Mutating a minibinder against a bacterial RidA family protein

Target, the RidA family protein: MTDRQMIVPDGMKLLYDQAGYAPAVKVGKTLYCAGQVGRTPELLVIADPEQQFLAAWENLRLVLEAGGCDFADVVEMTTYHVDMHCHMPIFRRVKDEIFPRGICAWTCIGVSELARPGLLVEIKCVAVQR

Starting minibinder: MSEAQRKLIDLLEEYPISSAKMSKRQKRALEKRKRKLEEAEDPKEKAKAREAYIAQGLFNKQYMANKKARFERETKAYQEAIAAE

Modelled complex:
């Protein structure tokens, strides 16, 4: 299968048109997602860490749904964290409320900065539609 | 039990509890941003606090709208599934 399907949720058209990248690309049943961060559709960064993490997960949920997947379809995930020691307890608590426990290859990495000031997490994943 | 039934039951069992909890958290976060905006005196800090208040408000609204839309979509899928029988 050589076809690539661009996956763009309704609220992310601006990112695709302006940034020159897709929120996700689907090849066959596999969905390759761009990293998602805790911002509004208007591209405003959410200041409260718990709320920012909720927004990052919600943005990922929207991308997955647009590609015919849900969180249970995620097979690999990498998360990038600013000030990891400070924020990981809150991040894990939010993840436990939203993301199903199960088989997912998860790597978390501390980084000095993300693309915009105030961003604390970026969530990147690959999902396989079941 | 059908896939549509299972999805709807999962949403129904989660929605009342998850919605109430999330609504309280989101209201508290928004109130905190409002207080920071009211307390800020430096023009640069006030502008930053205003942006944070707007961002939280927009997120609160969108989050609830997304959850409602998902519930309506799954309800419609269930209705269509039983009508096709």
């Amino acid at each position: 299968m050589t076809d690539r399907q661009m996956i763009v949720p309704d609220g992310m058209k601006l990112l695709y048109d302006q940034a020159g990248y897709a929120p996700a690309v689907k090849v066959g049943k596999t969905l390759y997602c761009a990293g998602q961060v805790g911002r509004t559709p208007e591209l405003l960064v959410i200041a409260d860490p718990e709320q920012q993490f909720l927004a990052a997960w919600e943005n990922l949920r929207l991308v997955l749904e647009a590609g015919g997947c849900d969180f249970a379809d995620v097979v690999e995930m990498t998360t990038y964290h600013v000030d990891m020691h400070c924020h990981m307890p809150i991040f894990r608590r939010v993840k436990d409320e939203i993301f199903p426990r199960g088989i997912c290859a998860w790597t978390c990495i501390g980084v000095s900065e993300l693309a915009r000031p105030g961003l604390l997490v970026e969530i990147k994943c690959v999902a396989v539609q079941r | 039990m059908s896939e549509a039934q299972r999805k709807l039951i999962d949403l129904l069992e989660e929605y009342p509890i998850s919605s109430a909890k999330m609504s309280k958290r989101q209201k508290r976060a928004l109130e905190k941003r409002k207080r920071k905006l009211e307390e800020a005196e430096d023009p640069k800090e006030k502008a930053k606090a205003r942006e944070a208040y707007i961002a939280q408000g927009l997120f609160n609204k969108q989050y609830m709208a997304n959850k409602k839309a998902r519930f309506e979509r799954e309800t419609k899928a269930y209705q269509e599934a039983i009508a096709a029988e």

Every structure and every verdict on binding here came from computed predictions, not from measurement.

1. From what the model said, Q56Y likely diminished binding greatly. In the parent, meaning the best design so far, Q56 sat on the binder's second helix, where it lay against target Q51 and hydrogen-bonded to it. The tyrosine candidate could not be placed reliably on the target. A rigid aromatic ring probably could not reproduce the fit between two glutamines, and the starting design remained the parent.

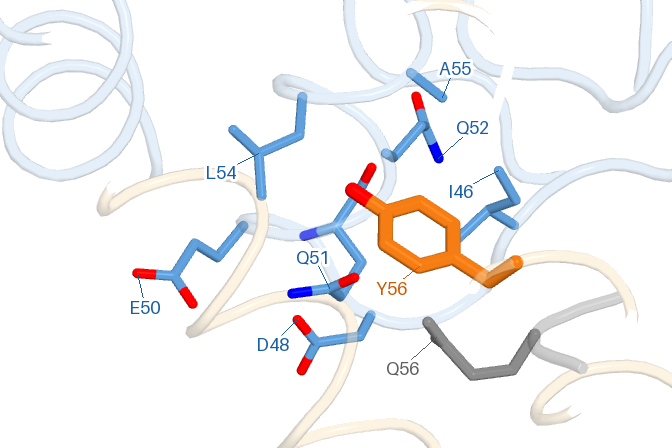
Q56Y overlaid on the parent's pose near target I46, D48 and Q51, with the old side chain gray, the new one orange and target residues blue. Dashes in these pictures mark polar contacts in a single prediction; only those that persist from model to model count as bonds in the text.

2. Scoring E51L suggested much poorer binding to the target. Binder E51, also on helix 2, had rested against target L44. Leucine might seem a natural partner for another leucine, yet the model found no convincing binding arrangement for this candidate. The old contact did not explain so large a loss, and the mutation was dropped.

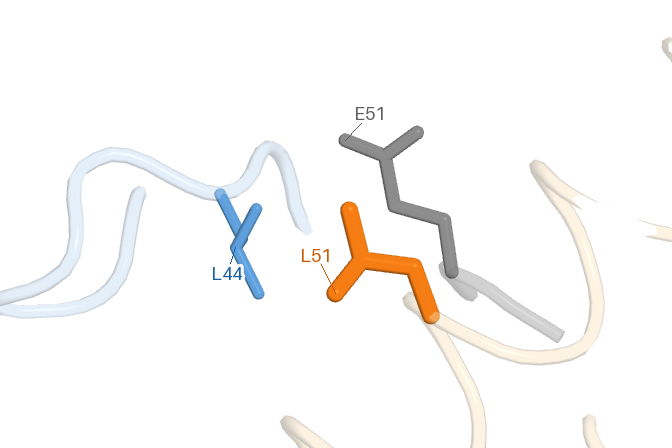
E51L overlaid on the parent's pose beside target L44.

3. Q26I and F59L together likely made a far poorer binder than the parent. Q26 on helix 1 had only grazed target Q51, whereas F59 on helix 2 had covered a hydrophobic patch formed by target I46, L54 and A55. No dependable complex emerged. Leucine may have been too small to replace the ring, although the two effects could not be separated. Neither mutation was kept.

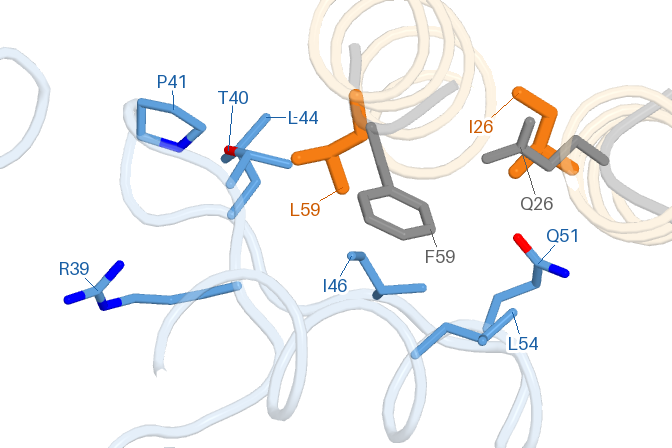
F59L and Q26I on the parent's pose, with target L44, I46, Q51 and L54.

4. With Q56V and Y63M, the binder's predicted hold on the target loosened sharply. These helix 2 positions had supplied the hydrogen bond to target Q51 and a ring against target E58, respectively. Valine's side chain cannot hydrogen-bond and methionine lacks a flat aromatic face, so either change could have been why the binder's placement became uncertain. The parent stood.

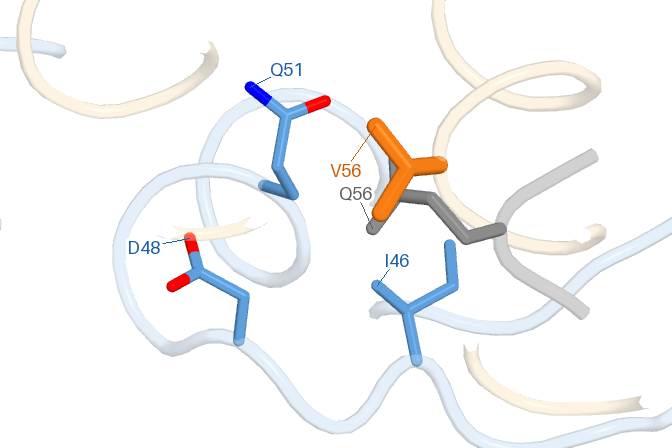
Q56V on the parent's pose near target I46, D48 and Q51.

5. Scoring Q5E with R50K placed the candidate above the parent in predicted binding. Neither position 5 on helix 1 nor position 50 on helix 2 touched the target consistently, before or after, so contacts did not account for the gain. Q5E added a negative charge and R50K preserved a positive one, which left an indirect effect on the helices or overall charge as a guess. Both were carried forward in the new parent.

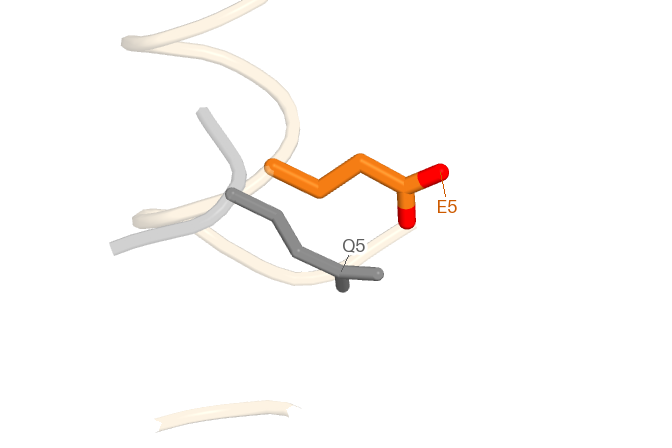
Q5E on the binder, with no target residue near enough to draw.

6. When I54T and F59M were introduced, the prediction was much looser binding. On helix 2, I54 had leaned on target L44 while F59 lay over target I46, L54 and A55. The candidate had no trustworthy docking position. Both mutations gave up some nonpolar bulk, and a second setback involving F59 hinted that its ring mattered, without isolating it. The pair was discarded.

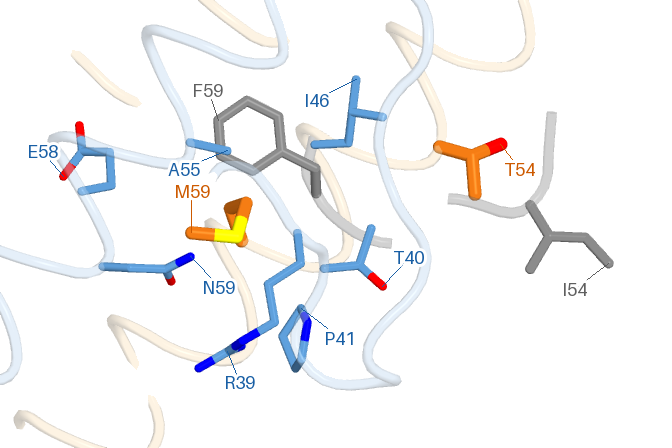
F59M and I54T, with target P41, I46, A55 and E58 among the residues drawn.

7. According to the model, Q56Y with Y63N likely weakened binding severely. The parent's Q56 had hydrogen-bonded to target Q51, and its Y63 had lain across target L54 and E58. The new complex was too uncertain to interpret. Q56Y alone had been enough for a large loss in the first candidate, so this one said little about the smaller asparagine at 63. The parent was unchanged.

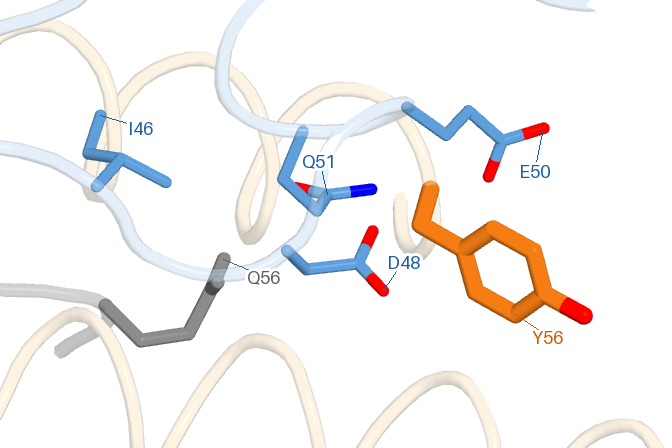
Q56Y superimposed on the parent's pose near target I46, D48, E50 and Q51.

8. Scoring Q56T with R70Y pointed to far poorer predicted binding. R70 on helix 2 had formed salt bridges with target E58 and E65, despite lying against the like-charged target R61. Tyrosine removed the charge behind those bridges, while threonine was probably too short to meet target Q51 as glutamine had. The model could not settle on a bound position, and neither mutation survived.

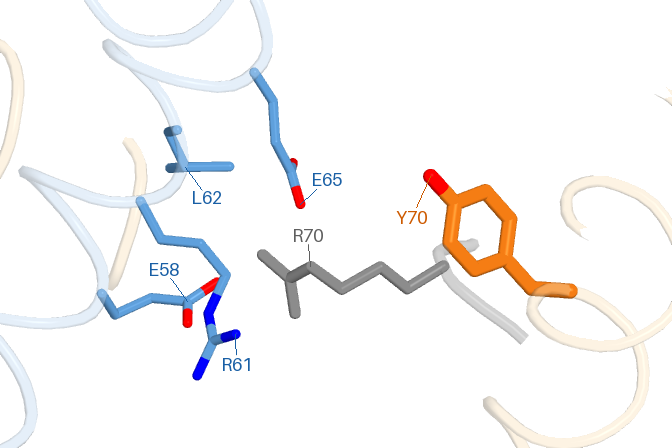
R70Y on the parent's pose among target E58, R61, L62 and E65.

9. A29E and L58K likely produced a much worse binder than the parent. A29 on helix 1 had tucked against target Q51, and L58 on helix 2 against target E42. Lysine could in principle have paired with that glutamate, but no reliable complex supported the idea. The larger, acidic residue at 29 may have fitted badly near target D48 and E50, or the leucine's packing may have been missed. Both were left behind.

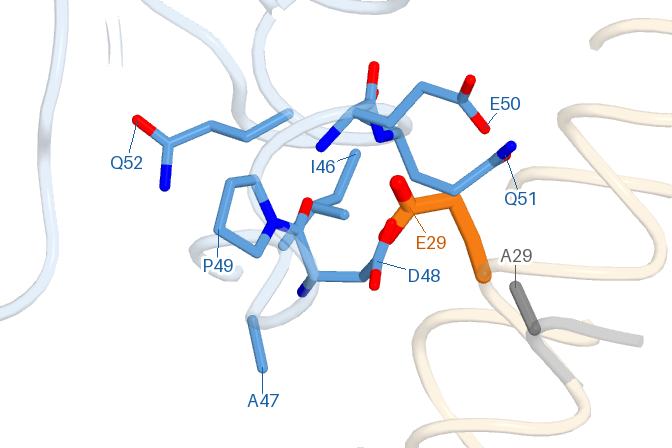
A29E on the parent's pose near target D48, E50 and Q51.

10. With R25Y and A55H, the modelled grip on the target slackened greatly. R25 on helix 1 had made a salt bridge to target E97, and binder A55 on helix 2 had sat against target L44. The pair removed a complementary charge and put a ring where a methyl group had been. Either might explain why the candidate lacked a well-defined position on the target, and the parent was retained.

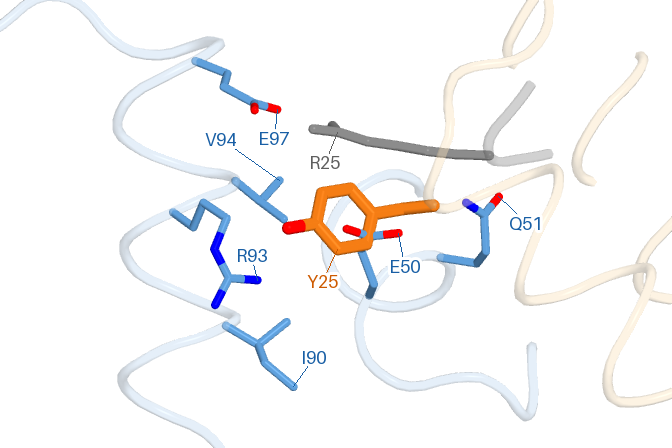
R25Y on the parent's pose near target E50, V94 and E97.

11. Scoring placed Y63H with R70K far below the parent in predicted binding. H63 stayed against target E58 and hydrogen-bonded to it, but lacked tyrosine's contact with target L54. K70 made no persistent contact, whereas arginine had bridged to target E58 and E65. Binder R73 also lost its salt bridge to target E65, and binder M22 and N66 lost packing. Extra contacts from binder L58 and F59 did not compensate. Positive charge alone seemed insufficient at 70, though Y63H may have shared the blame. The pair was rejected.

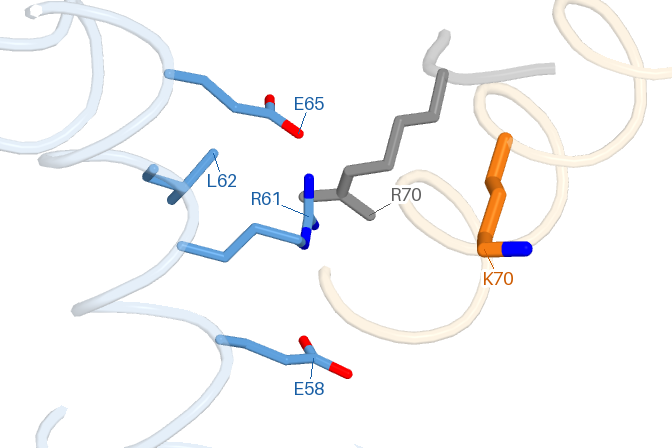
R70K with target E58, R61, L62 and E65.

12. Introducing E51F and Q56H gave much looser computed binding. The parent had used E51 to contact target L44 and Q56 to hydrogen-bond with target Q51, and the candidate yielded no credible bound structure. This echoed the single mutations at both positions. A more hydrophobic residue at binder position 51 again brought no visible benefit, and histidine may have lacked glutamine's geometry. The parent stayed.

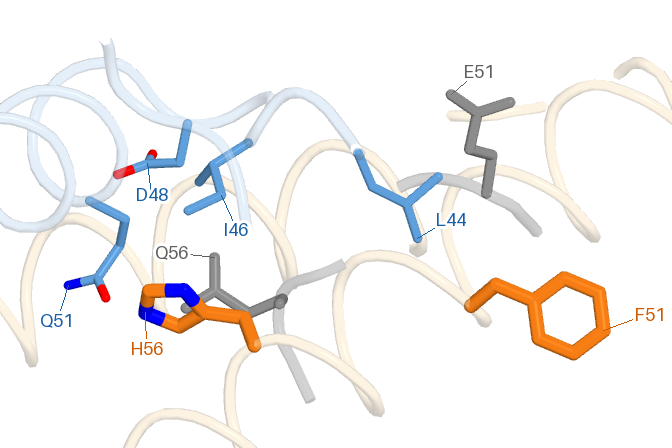
E51F and Q56H overlaid on the parent's pose with target L44, I46, D48 and Q51.

13. By the model's account, R33E with L37W likely enhanced binding. On helix 1, R33 had touched target A47, whereas E33 sat near target D48, normally an unfavorable pairing of like charges. Position 37 had no lasting target contact as either residue. Elsewhere, binder E3 gained a salt bridge to target R130, binder I17 met target I98, and binder K32 met target D48, while binder Y63 left target L54. The benefit may have come indirectly from how helix 1 settled, and neither mutation could be credited alone. This candidate became the parent.

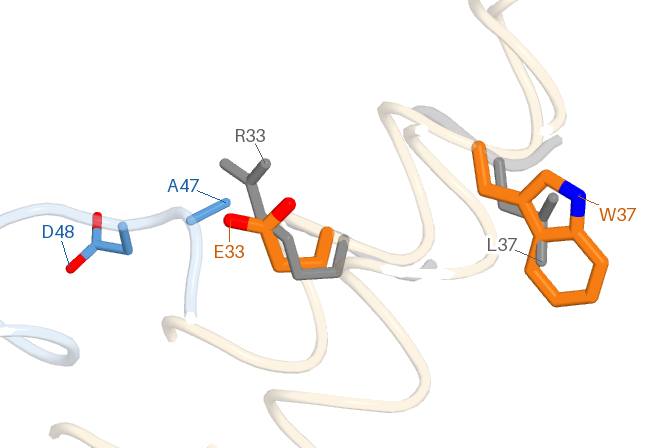
R33E and L37W with target A47 and D48.

14. Scoring R25Q with A55S suggested poorer binding to the target. Neutral Q25 lost the salt bridge to target E97 and only brushed target E50 and Q51. S55 kept alanine's contact with target L44 and added a hydrogen bond to the backbone of target V45, but lost target I46. Binder E14 gained a salt bridge to target R61 and binder Y63 regained target L54, while contacts with target R130 and I98 disappeared. Losing the charge at 25 plausibly contributed, and the pair was not kept.

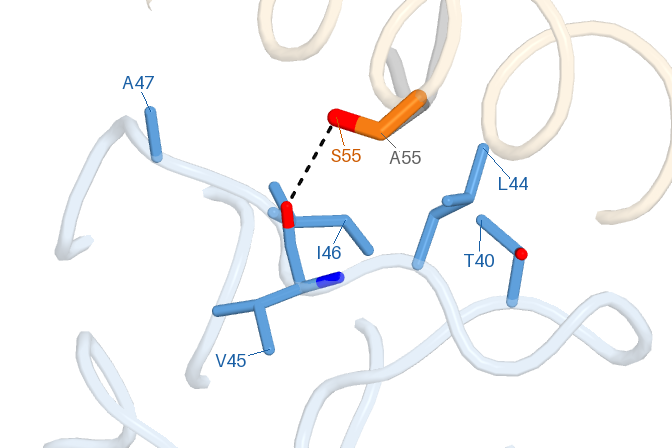
A55S beside target L44, V45 and I46.

15. I54T with Q56M likely made a poorer binder than the parent. Binder position 54 only skimmed target L44 before and after. M56 still lay against target Q51 but made no hydrogen bond, suggesting that a flexible chain of similar length replaced only part of glutamine's role. Binder Y63 picked up target L54, while binder E3, P16 and I17 lost contacts with target R130, I98 and E97, respectively. Neither mutation went forward.

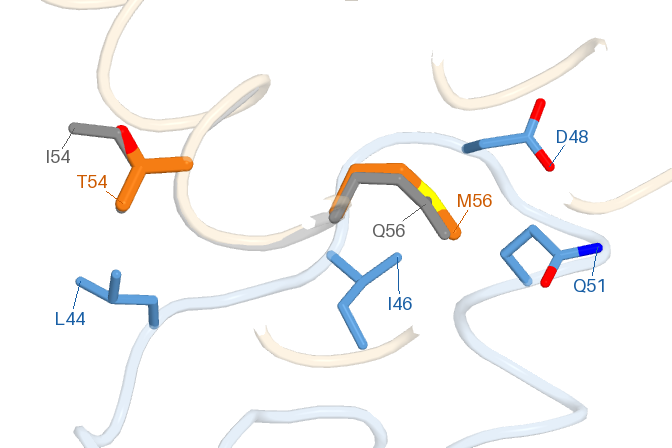
Q56M and I54T with target L44, I46, D48 and Q51.

16. With A29T and Y63N, the binder's expected hold on the target loosened. T29 kept the contact with target Q51 and added one with target D48, but N63 scarcely reached target E58, where tyrosine had packed. The same contacts from binder E3, P16 and I17 were lost again. Removing the ring at 63 was a plausible cost, though it was not tested alone, and the parent remained.

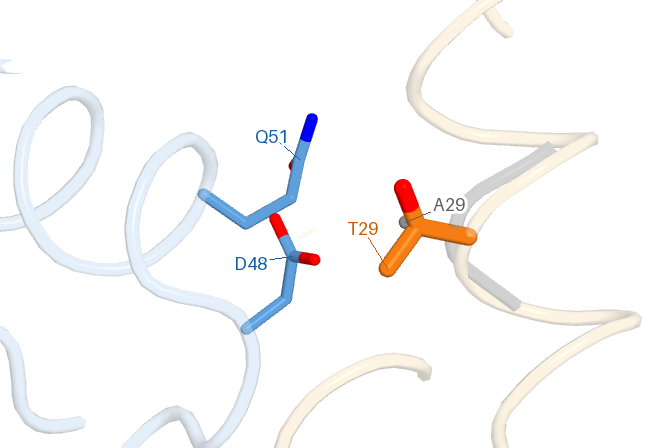
A29T beside target D48 and Q51.

17. Scoring Q26F put its predicted binding above the parent's. Glutamine at this helix 1 position had hardly reached target Q51, whereas phenylalanine packed against both target Q51 and L54. The ring probably extended the nonpolar cover that binder F59 already gave target L54. The contacts from binder E3, P16 and I17 vanished here too, so they were apparently dispensable. As the only mutation, Q26F could be credited with the gain, and it was kept.

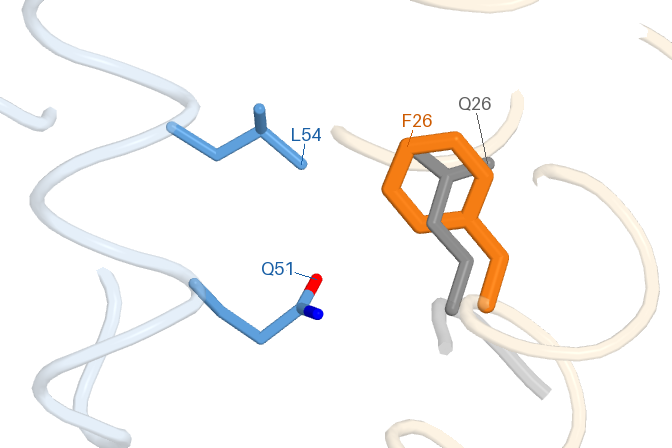
Q26F with target Q51 and L54.

The best design overall carried Q5E, Q26F, R33E, L37W and R50K. It was predicted to bind far better than the starting design, and its interface was modelled with confidence.

Final sequence: MSEAERKLIDLLEEYPISSAKMSKRFKRALEKEKRKWEEAEDPKEKAKAKEAYIAQGLFNKQYMANKKARFERETKAYQEAIAAE

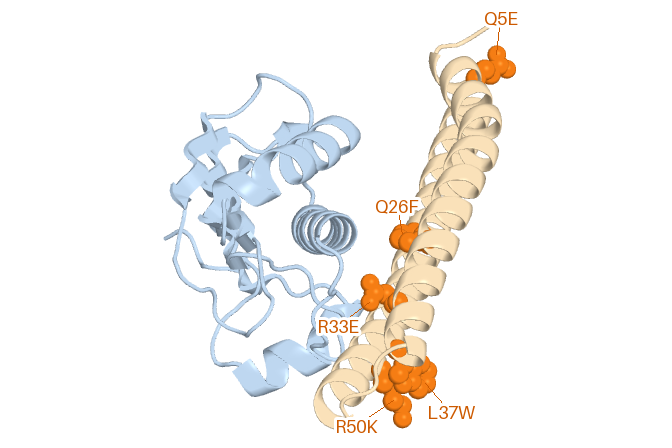
The whole final complex, with the target pale blue, the binder pale orange and side chains that differ from the start as orange spheres.

For this target, the predictions favored aromatic packing with polar contacts around it. Binder F59 covered target I46, L54 and A55, with binder F26 and Y63 also meeting target L54. Glutamine at binder position 56 supplied the hydrogen bond to target Q51, and every candidate that replaced it fared worse. Small alanines at binder positions 29 and 55 suited the close approaches to target Q51 and L44. Binder E51, L58 and Q62 lined the target loop at L44, E42 and P41.

Around that center, the predictions favored positive side chains facing the target's acidic residues. Binder R25 paired with target E50 and E97, binder K32 with target D48, binder R70 with target E58 and E65, and binder R73 with target E65. Binder N66 added a hydrogen bond to target E58.

The clearest mutations to avoid were Q56Y and E51L, each predicted to be very damaging alone. With less certainty, because they came in pairs, the predictions also disfavored replacing the binder's F59 or Y63 with smaller residues, enlarging its A29 or A55, and giving up its R25 or R70, even for lysine at 70. The predicted gains came from leaving those positions intact, changing residues at or beyond the rim, and turning a marginal polar contact into aromatic packing.